Nanobody variants against an ATP synthase epsilon chain

The target was the ATP synthase epsilon chain from Actinomycetota: MATLNVAMTSTKRNVWEGDASLVVLRTLDGEVGIMPGHSPLMGMLSDGPILIRPVEGEDIRAYIHEGFCTVDGNRVIILAEWLEMASEIDVRQAEQELEEARKQGTEAEVRKQEGRLQVAVGPHH

The starting nanobody, numbered sequentially along the chain, was: QVQLQESGGGLVQPGGSLRLSCAASGSTIRGAYLGWYRQPPGKQREWVATISPDGNTAYADSVKGRFAISRDNAKNTVYLQMNDLKPEDTAVYYCNAVQSLRTSWGQGTQVTVSS

The predicted pose of the binder on its target:
Amino acid sequence: MATLNVAMTSTKRNVWEGDASLVVLRTLDGEVGIMPGHSPLMGMLSDGPILIRPVEGEDIRAYIHEGFCTVDGNRVIILAEWLEMASEIDVRQAEQELEEARKQGTEAEVRKQEGRLQVAVGPHH
Amino acid sequence: QVQLQESGGGLVQPGGSLRLSCAASGSTIRGAYLGWYRQPPGKQREWVATISPDGNTAYADSVKGRFAISRDNAKNTVYLQMNDLKPEDTAVYYCNAVQSLRTSWGQGTQVTVSS
């Protein structure tokens, strides 16, 4: 009666490993929620937020910049080219970049900065 | 964004049952991953159960067979039926929703299992 066993790694470092009840991320086909017992999955990740909900402790939130995910059994492997953990996102800088993107009308950059802020400023209980 | 309110906690004897409710407002839960967590005295919050938008469920080993999570999308409500309660189930119980990578938590309801 297993939980998910999750490993999240970037090209530069091992980022997080542990047991989780839910992983939510975006593939190229859209948002996917992974729970224990999920069918096998292999796919490229879209840039965007990722949420890992550990069985104990605080949520793990990150913004993924290109990556890959596999699910086999309850083993979830997330490989990112680059990622930003919630604590690594400079909120002031992201807010400034969002305002600049809105002024310039660059919709992709707006979505990126909104996503980075969503990761950094998510509600805690 | 969805707002969550738990109810149904209280004092119950070992072996008893309680049903927790979590009412959502502000948006529909229809596409959300819903869950229950609990925080026992002096411990970190721990996962209890999750239910997917399609109704698939998963449970922590400590509650499997005794607890059942369910959802009623029409009433915008998630439930936790707790049977055969034990003193170690004493905790503040929180409901939770994840939708579009947004997380919402309720305020918690106290469950105390004591003779």

All structures and binding outcomes here were predicted by computation, and none was measured.

Trial 1. With Y33T/T57V, the target was predicted to be held more weakly. The binder's Y33, in CDR1, had lain against target L22, G33 and M35 and hydrogen-bonded to the G33 backbone, while T57 in CDR2 only grazed M35. The variant had no reliable pose. Threonine probably lacked the tyrosine's reach, though the swaps were not separated.

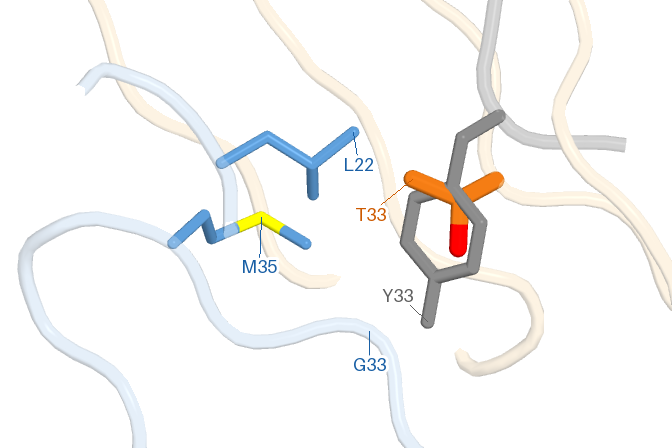
Y33T beside target L22, G33 and M35, with the old side chain gray, the new one orange and target residues blue. These views use one predicted model apiece and draw its polar contacts as dashes; the text follows the consensus of the predictions, so the two can differ.

Trial 2. Carrying N56Y/A58S, the binder formed a stronger predicted interaction than the starting design, and became the current lead. In CDR2, N56 had only brushed target M35, whereas the tyrosine packed against it and hydrogen-bonded to the P36 backbone. Serine at 58 touched P36 more lightly than alanine had. The ring offered a plausible explanation, but either swap could have contributed.

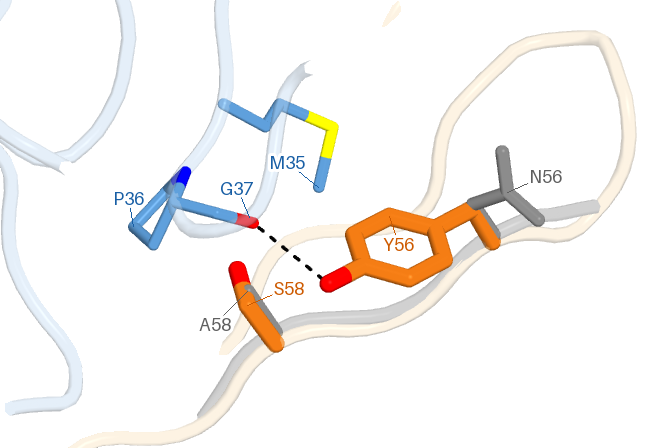
N56Y/A58S near target M35, P36 and G37.

Trial 3. Upon L101F, the modelled complex formed far more readily, and this swap was carried forward too. The CDR3 leucine had sat on target strand residues V24, R26, P49 and I50. Phenylalanine kept those and added L25, E31 and L51. Its broad ring apparently covered the patch well enough to outweigh the loss of hydrogen bonds from its own backbone to target Q118 and from binder N96 to target R53.

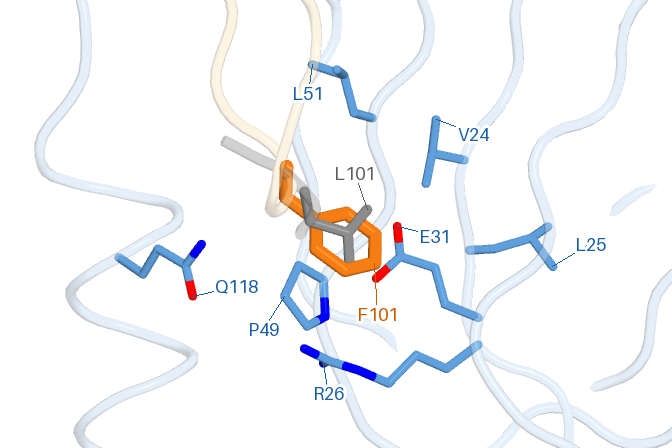
L101F among target V24, L25, R26, E31, P49 and L51.

Trial 4. With T57L/S58M, the predicted hold on the target was far weaker than the current lead's. In the lead's model, binder S58 rested on target P36 and T57 skimmed M35. The variant could not be placed with confidence, so crowding of that target loop by the larger side chains remained a guess.

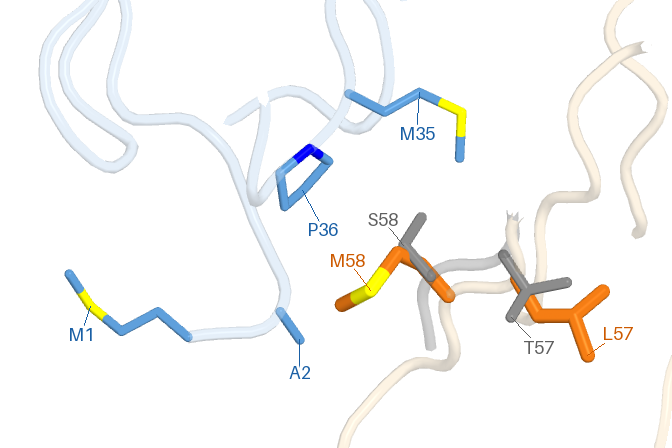
T57L/S58M near target M1, A2, M35 and P36.

Trial 5. Carrying Y56N, the binder roughly matched the current lead in predicted strength, and the tyrosine stayed. Both side chains made only glancing contact with target M35. The closer tyrosine contacts of trial 2 had not persisted, and the ring seemed dispensable in this background.

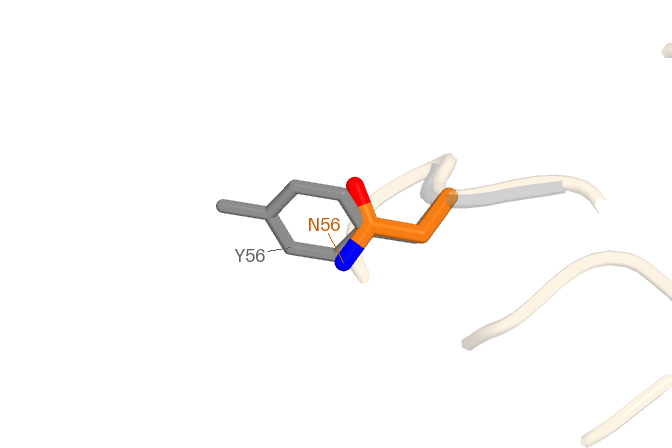
Y56N, with no target residue close enough to be drawn.

Trial 6. Upon N96D/F101V, the computed complex formed about as readily, leaving the current lead in place. In CDR3, D96 turned a faint contact with target R53 into a salt bridge. V101 kept target V24, P49 and L51, gave up the ring's other contacts, and gained packing on Q118 and a backbone hydrogen bond to R61. Nearby hydrogen bonds also rearranged. The new polar contacts may have offset the lost packing.

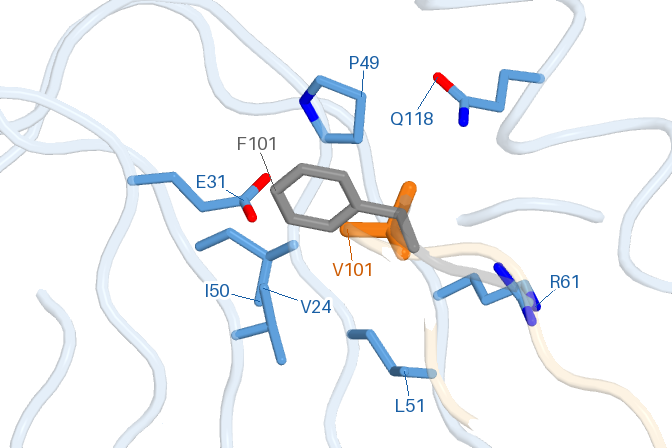
F101V near target V24, E31, P49, I50, L51, R61 and Q118.

Trial 7. With S58A/T103I, the target was expected to be held more weakly than by the current lead. Binder residue 58 sat on target P36 either way. In CDR3, isoleucine replaced the hydrogen bond from T103 to target D59 with packing on L51 and D59. A hydrocarbon beside a carboxylate, in place of a hydroxyl, was the likelier cost.

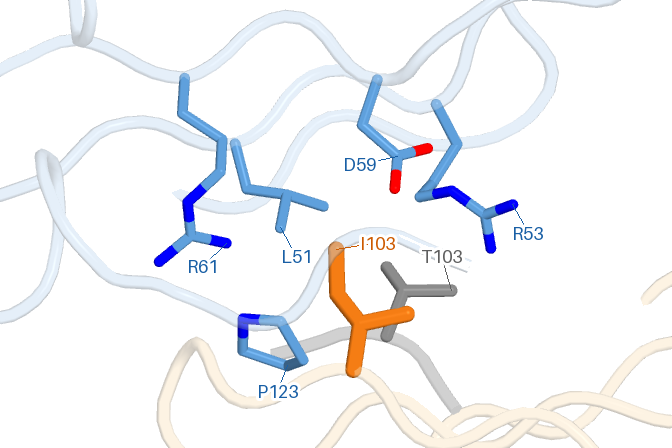
T103I near target L51, R53, D59, R61 and P123.

Trial 8. Carrying T57A/S58A, the binder was predicted to interact about as strongly as the current lead, which was retained. A57 still grazed target M35 and A58 still lay on P36. Small residues seemed sufficient here, which pointed further toward T103I as the liability in trial 7.

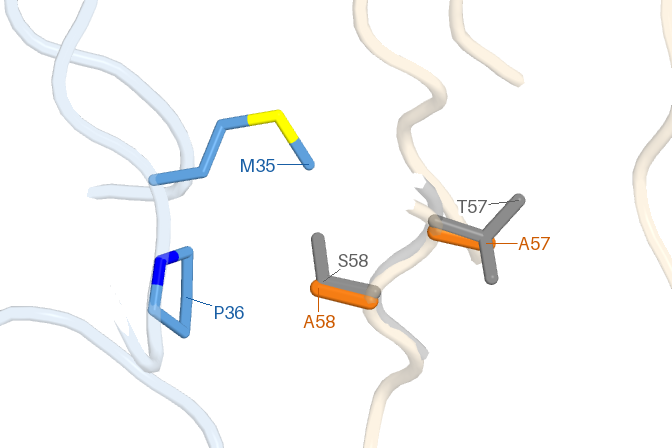
T57A/S58A beside target M35 and P36.

Trial 9. Upon S100N/R102L, the modelled complex formed about as readily, and neither CDR3 swap was kept. N100 preserved the backbone hydrogen bond to helical target Q118, a bond that needs no particular side chain. L102 traded light contact with target Q118 and V121 for packing on R61 and P123, without evident benefit.

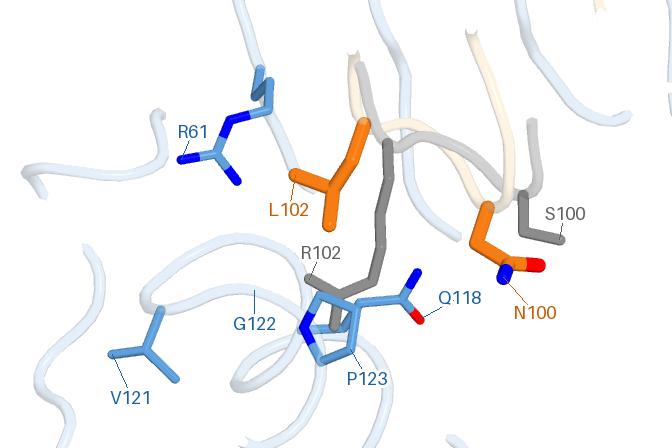
S100N/R102L near target R61, Q118, V121 and P123.

Trial 10. With Y33F/S52D, the predicted grip was far weaker than the current lead's. Phenylalanine kept the packing on target L22, G33 and M35 but had no hydroxyl to bond to the G33 backbone. In CDR2, aspartate pressed against M35, which serine had scarcely met. The missing bond or the charge beside a nonpolar side chain could each have hurt.

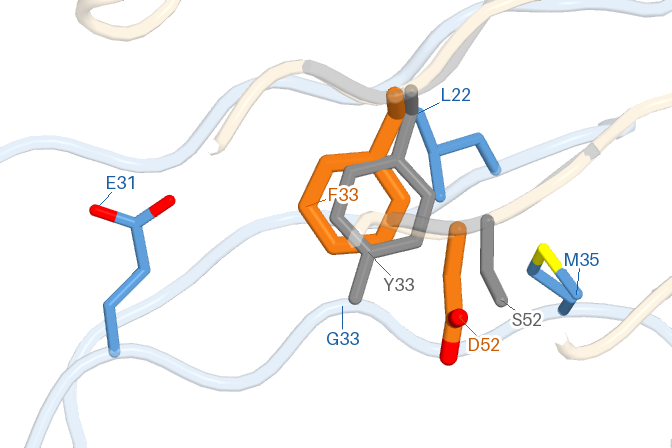
Y33F/S52D near target L22, E31, G33 and M35.

Trial 11. Carrying V98I, the binder formed a far weaker predicted interaction than the current lead. The CDR3 valine had packed on target L22 and L51; isoleucine left L22 and lay on L51 and R53. Target R53 also lost its packing with binder W105 and gained a bond to N96, but that exchange had been tolerated in trial 9. The added carbon more probably spoiled a snug fit.

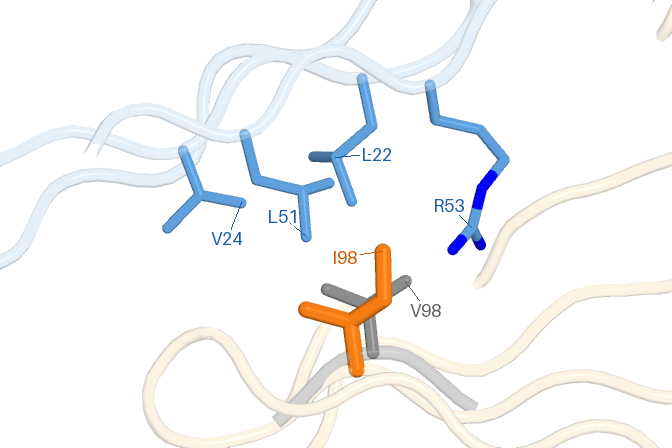
V98I among target L22, V24, L51 and R53.

Trial 12. Upon T103E, the computed complex formed far less readily than the current lead's. Glutamate gained a salt bridge to target R53 and packing on P123, but put negative charge near D59, threonine's former hydrogen-bond partner. Binder Y37 also lost its bond to the target P54 backbone. Repulsion probably outweighed the gains, which included new hydrogen bonds from binder N96 and F101.

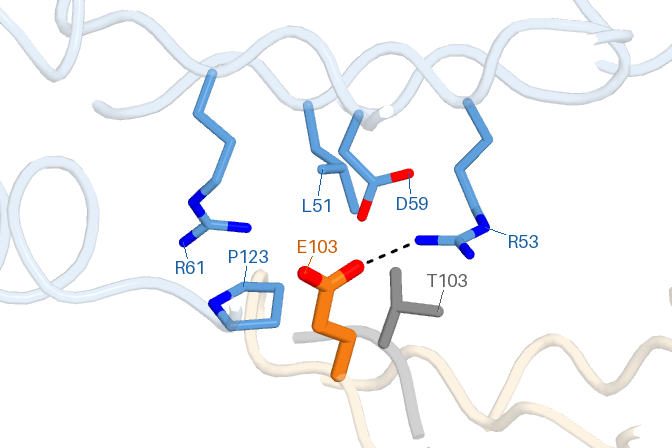
T103E near target L51, R53, D59, R61 and P123.

Trial 13. With S58R, the target was predicted to be held far more weakly than by the current lead. Arginine kept serine's contact with target P36 and added packing on M35 and a hydrogen bond to the P36 backbone. These contacts did not explain the loss, although trial 4 had also hinted that long side chains suited this position poorly.

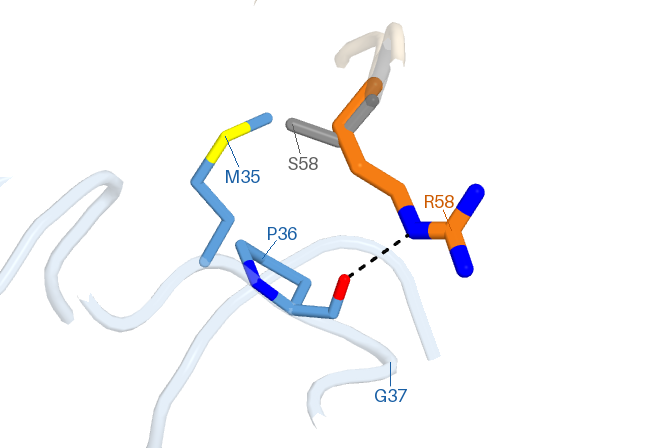
S58R beside target M35, P36 and G37.

Trial 14. Carrying Y33F/S52A, the binder fell far below the current lead in predicted strength. Alanine touched target M35 as lightly as serine had, while F33 again kept its packing and lost the bond to target G33. A similar drop without any charge at 52 implicated the tyrosine hydroxyl, though both Y33F variants also lacked S52.

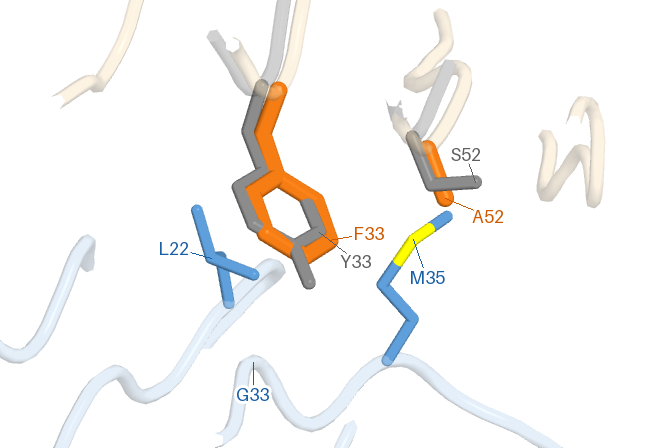
Y33F/S52A near target L22, G33 and M35.

Trial 15. Upon R102I/T103D, the modelled complex formed less readily than the current lead's. I102 moved from the edge of target Q118 and V121 onto P123. D103 made salt bridges to target R53 and R61 but sat close to D59, and amid shifting hydrogen bonds binder F101 lost target I50. As with glutamate, the like charge may have cost more than the salt bridges repaid.

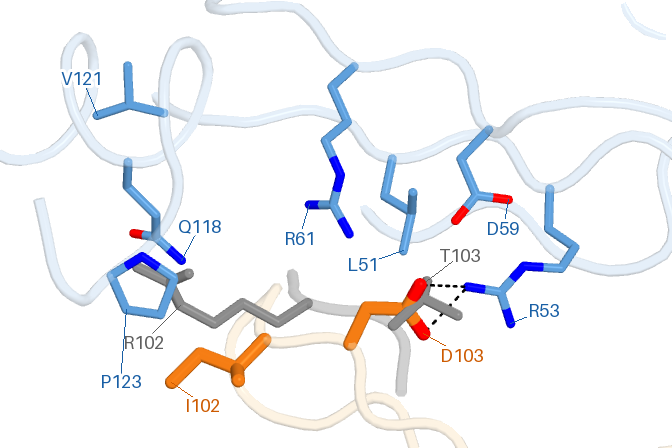
R102I/T103D near target R53, D59, R61, Q118, V121 and P123.

Trial 16. With Y59W, the target was expected to be held about as tightly, and the current lead stood. Either ring at this CDR2 position only skimmed target A2, so the larger one apparently found nothing more to engage.

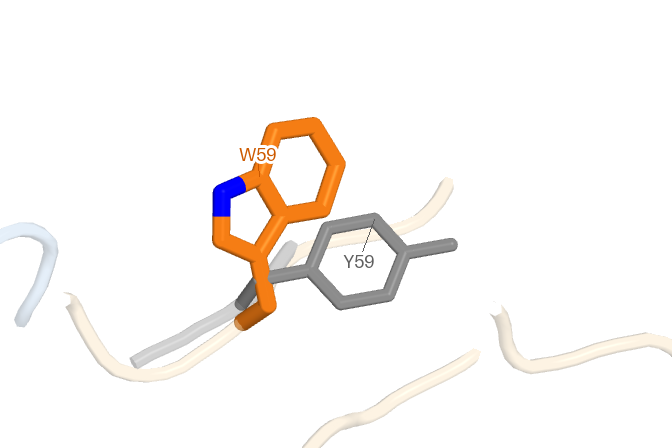
Y59W, with no target residue near enough to be drawn.

Trial 17. Carrying Y33K/T103I, the binder formed a far weaker predicted interaction than the current lead. The swaps removed the ring that lay on target L22, G33 and M35 and the hydroxyls that bonded to G33 and D59. No dependable pose emerged, so the blame could not be divided.

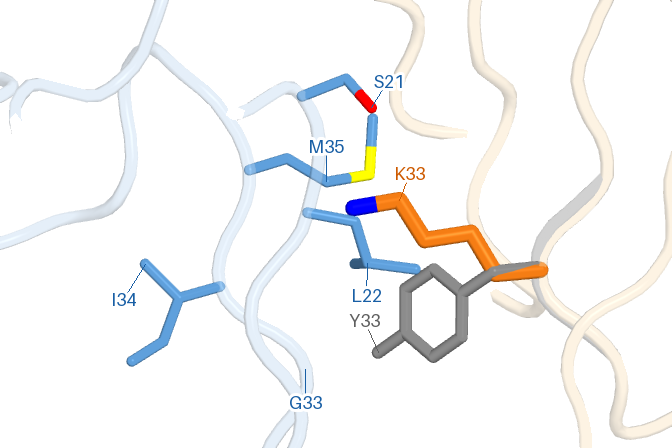
Y33K, with the variant laid onto the earlier design's pose, near target S21, L22, G33, I34 and M35.

The best design was that of trial 3, carrying N56Y/A58S/L101F, with a confidently modelled interface and far stronger predicted binding than the start: QVQLQESGGGLVQPGGSLRLSCAASGSTIRGAYLGWYRQPPGKQREWVATISPDGYTSYADSVKGRFAISRDNAKNTVYLQMNDLKPEDTAVYYCNAVQSFRTSWGQGTQVTVSS

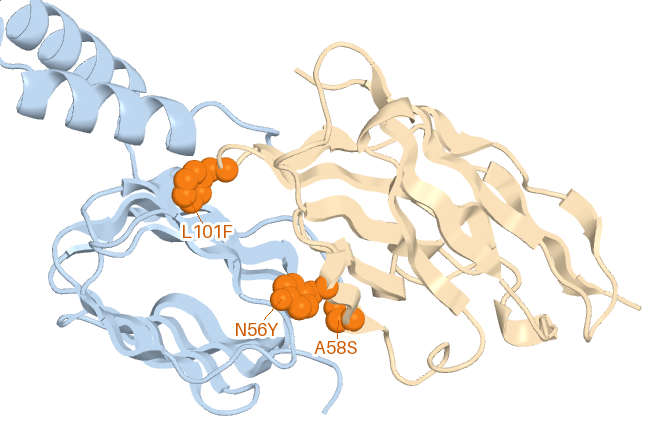
The final complex, with the target pale blue, the binder pale orange and side chains that differ from the start as orange spheres.

The predictions favored a binder that covered the target's strands with well-fitted nonpolar side chains. Phenylalanine at binder 101, on the patch around target V24, P49 and L51, gave the only gain traced to a single swap, though valine kept pace when paired with N96D. Position 98 preferred valine to isoleucine against target L22 and L51. Tyrosine was favored at 33, probably for both its ring and its bond to target G33, and threonine at 103, whose small polar side chain suited target D59.

Other binder contacts were never varied: framework Y37, W47 and W105 on the surface around target S21, R53 and V55, and T50 on M35. Binder positions 56, 59, 100 and 102 tolerated some change, while 58 did best with serine or alanine beside target P36. The predictions argued against bulk at 58 or 98, against replacing Y33, and against an acid at 103, even one that reached the target's arginines.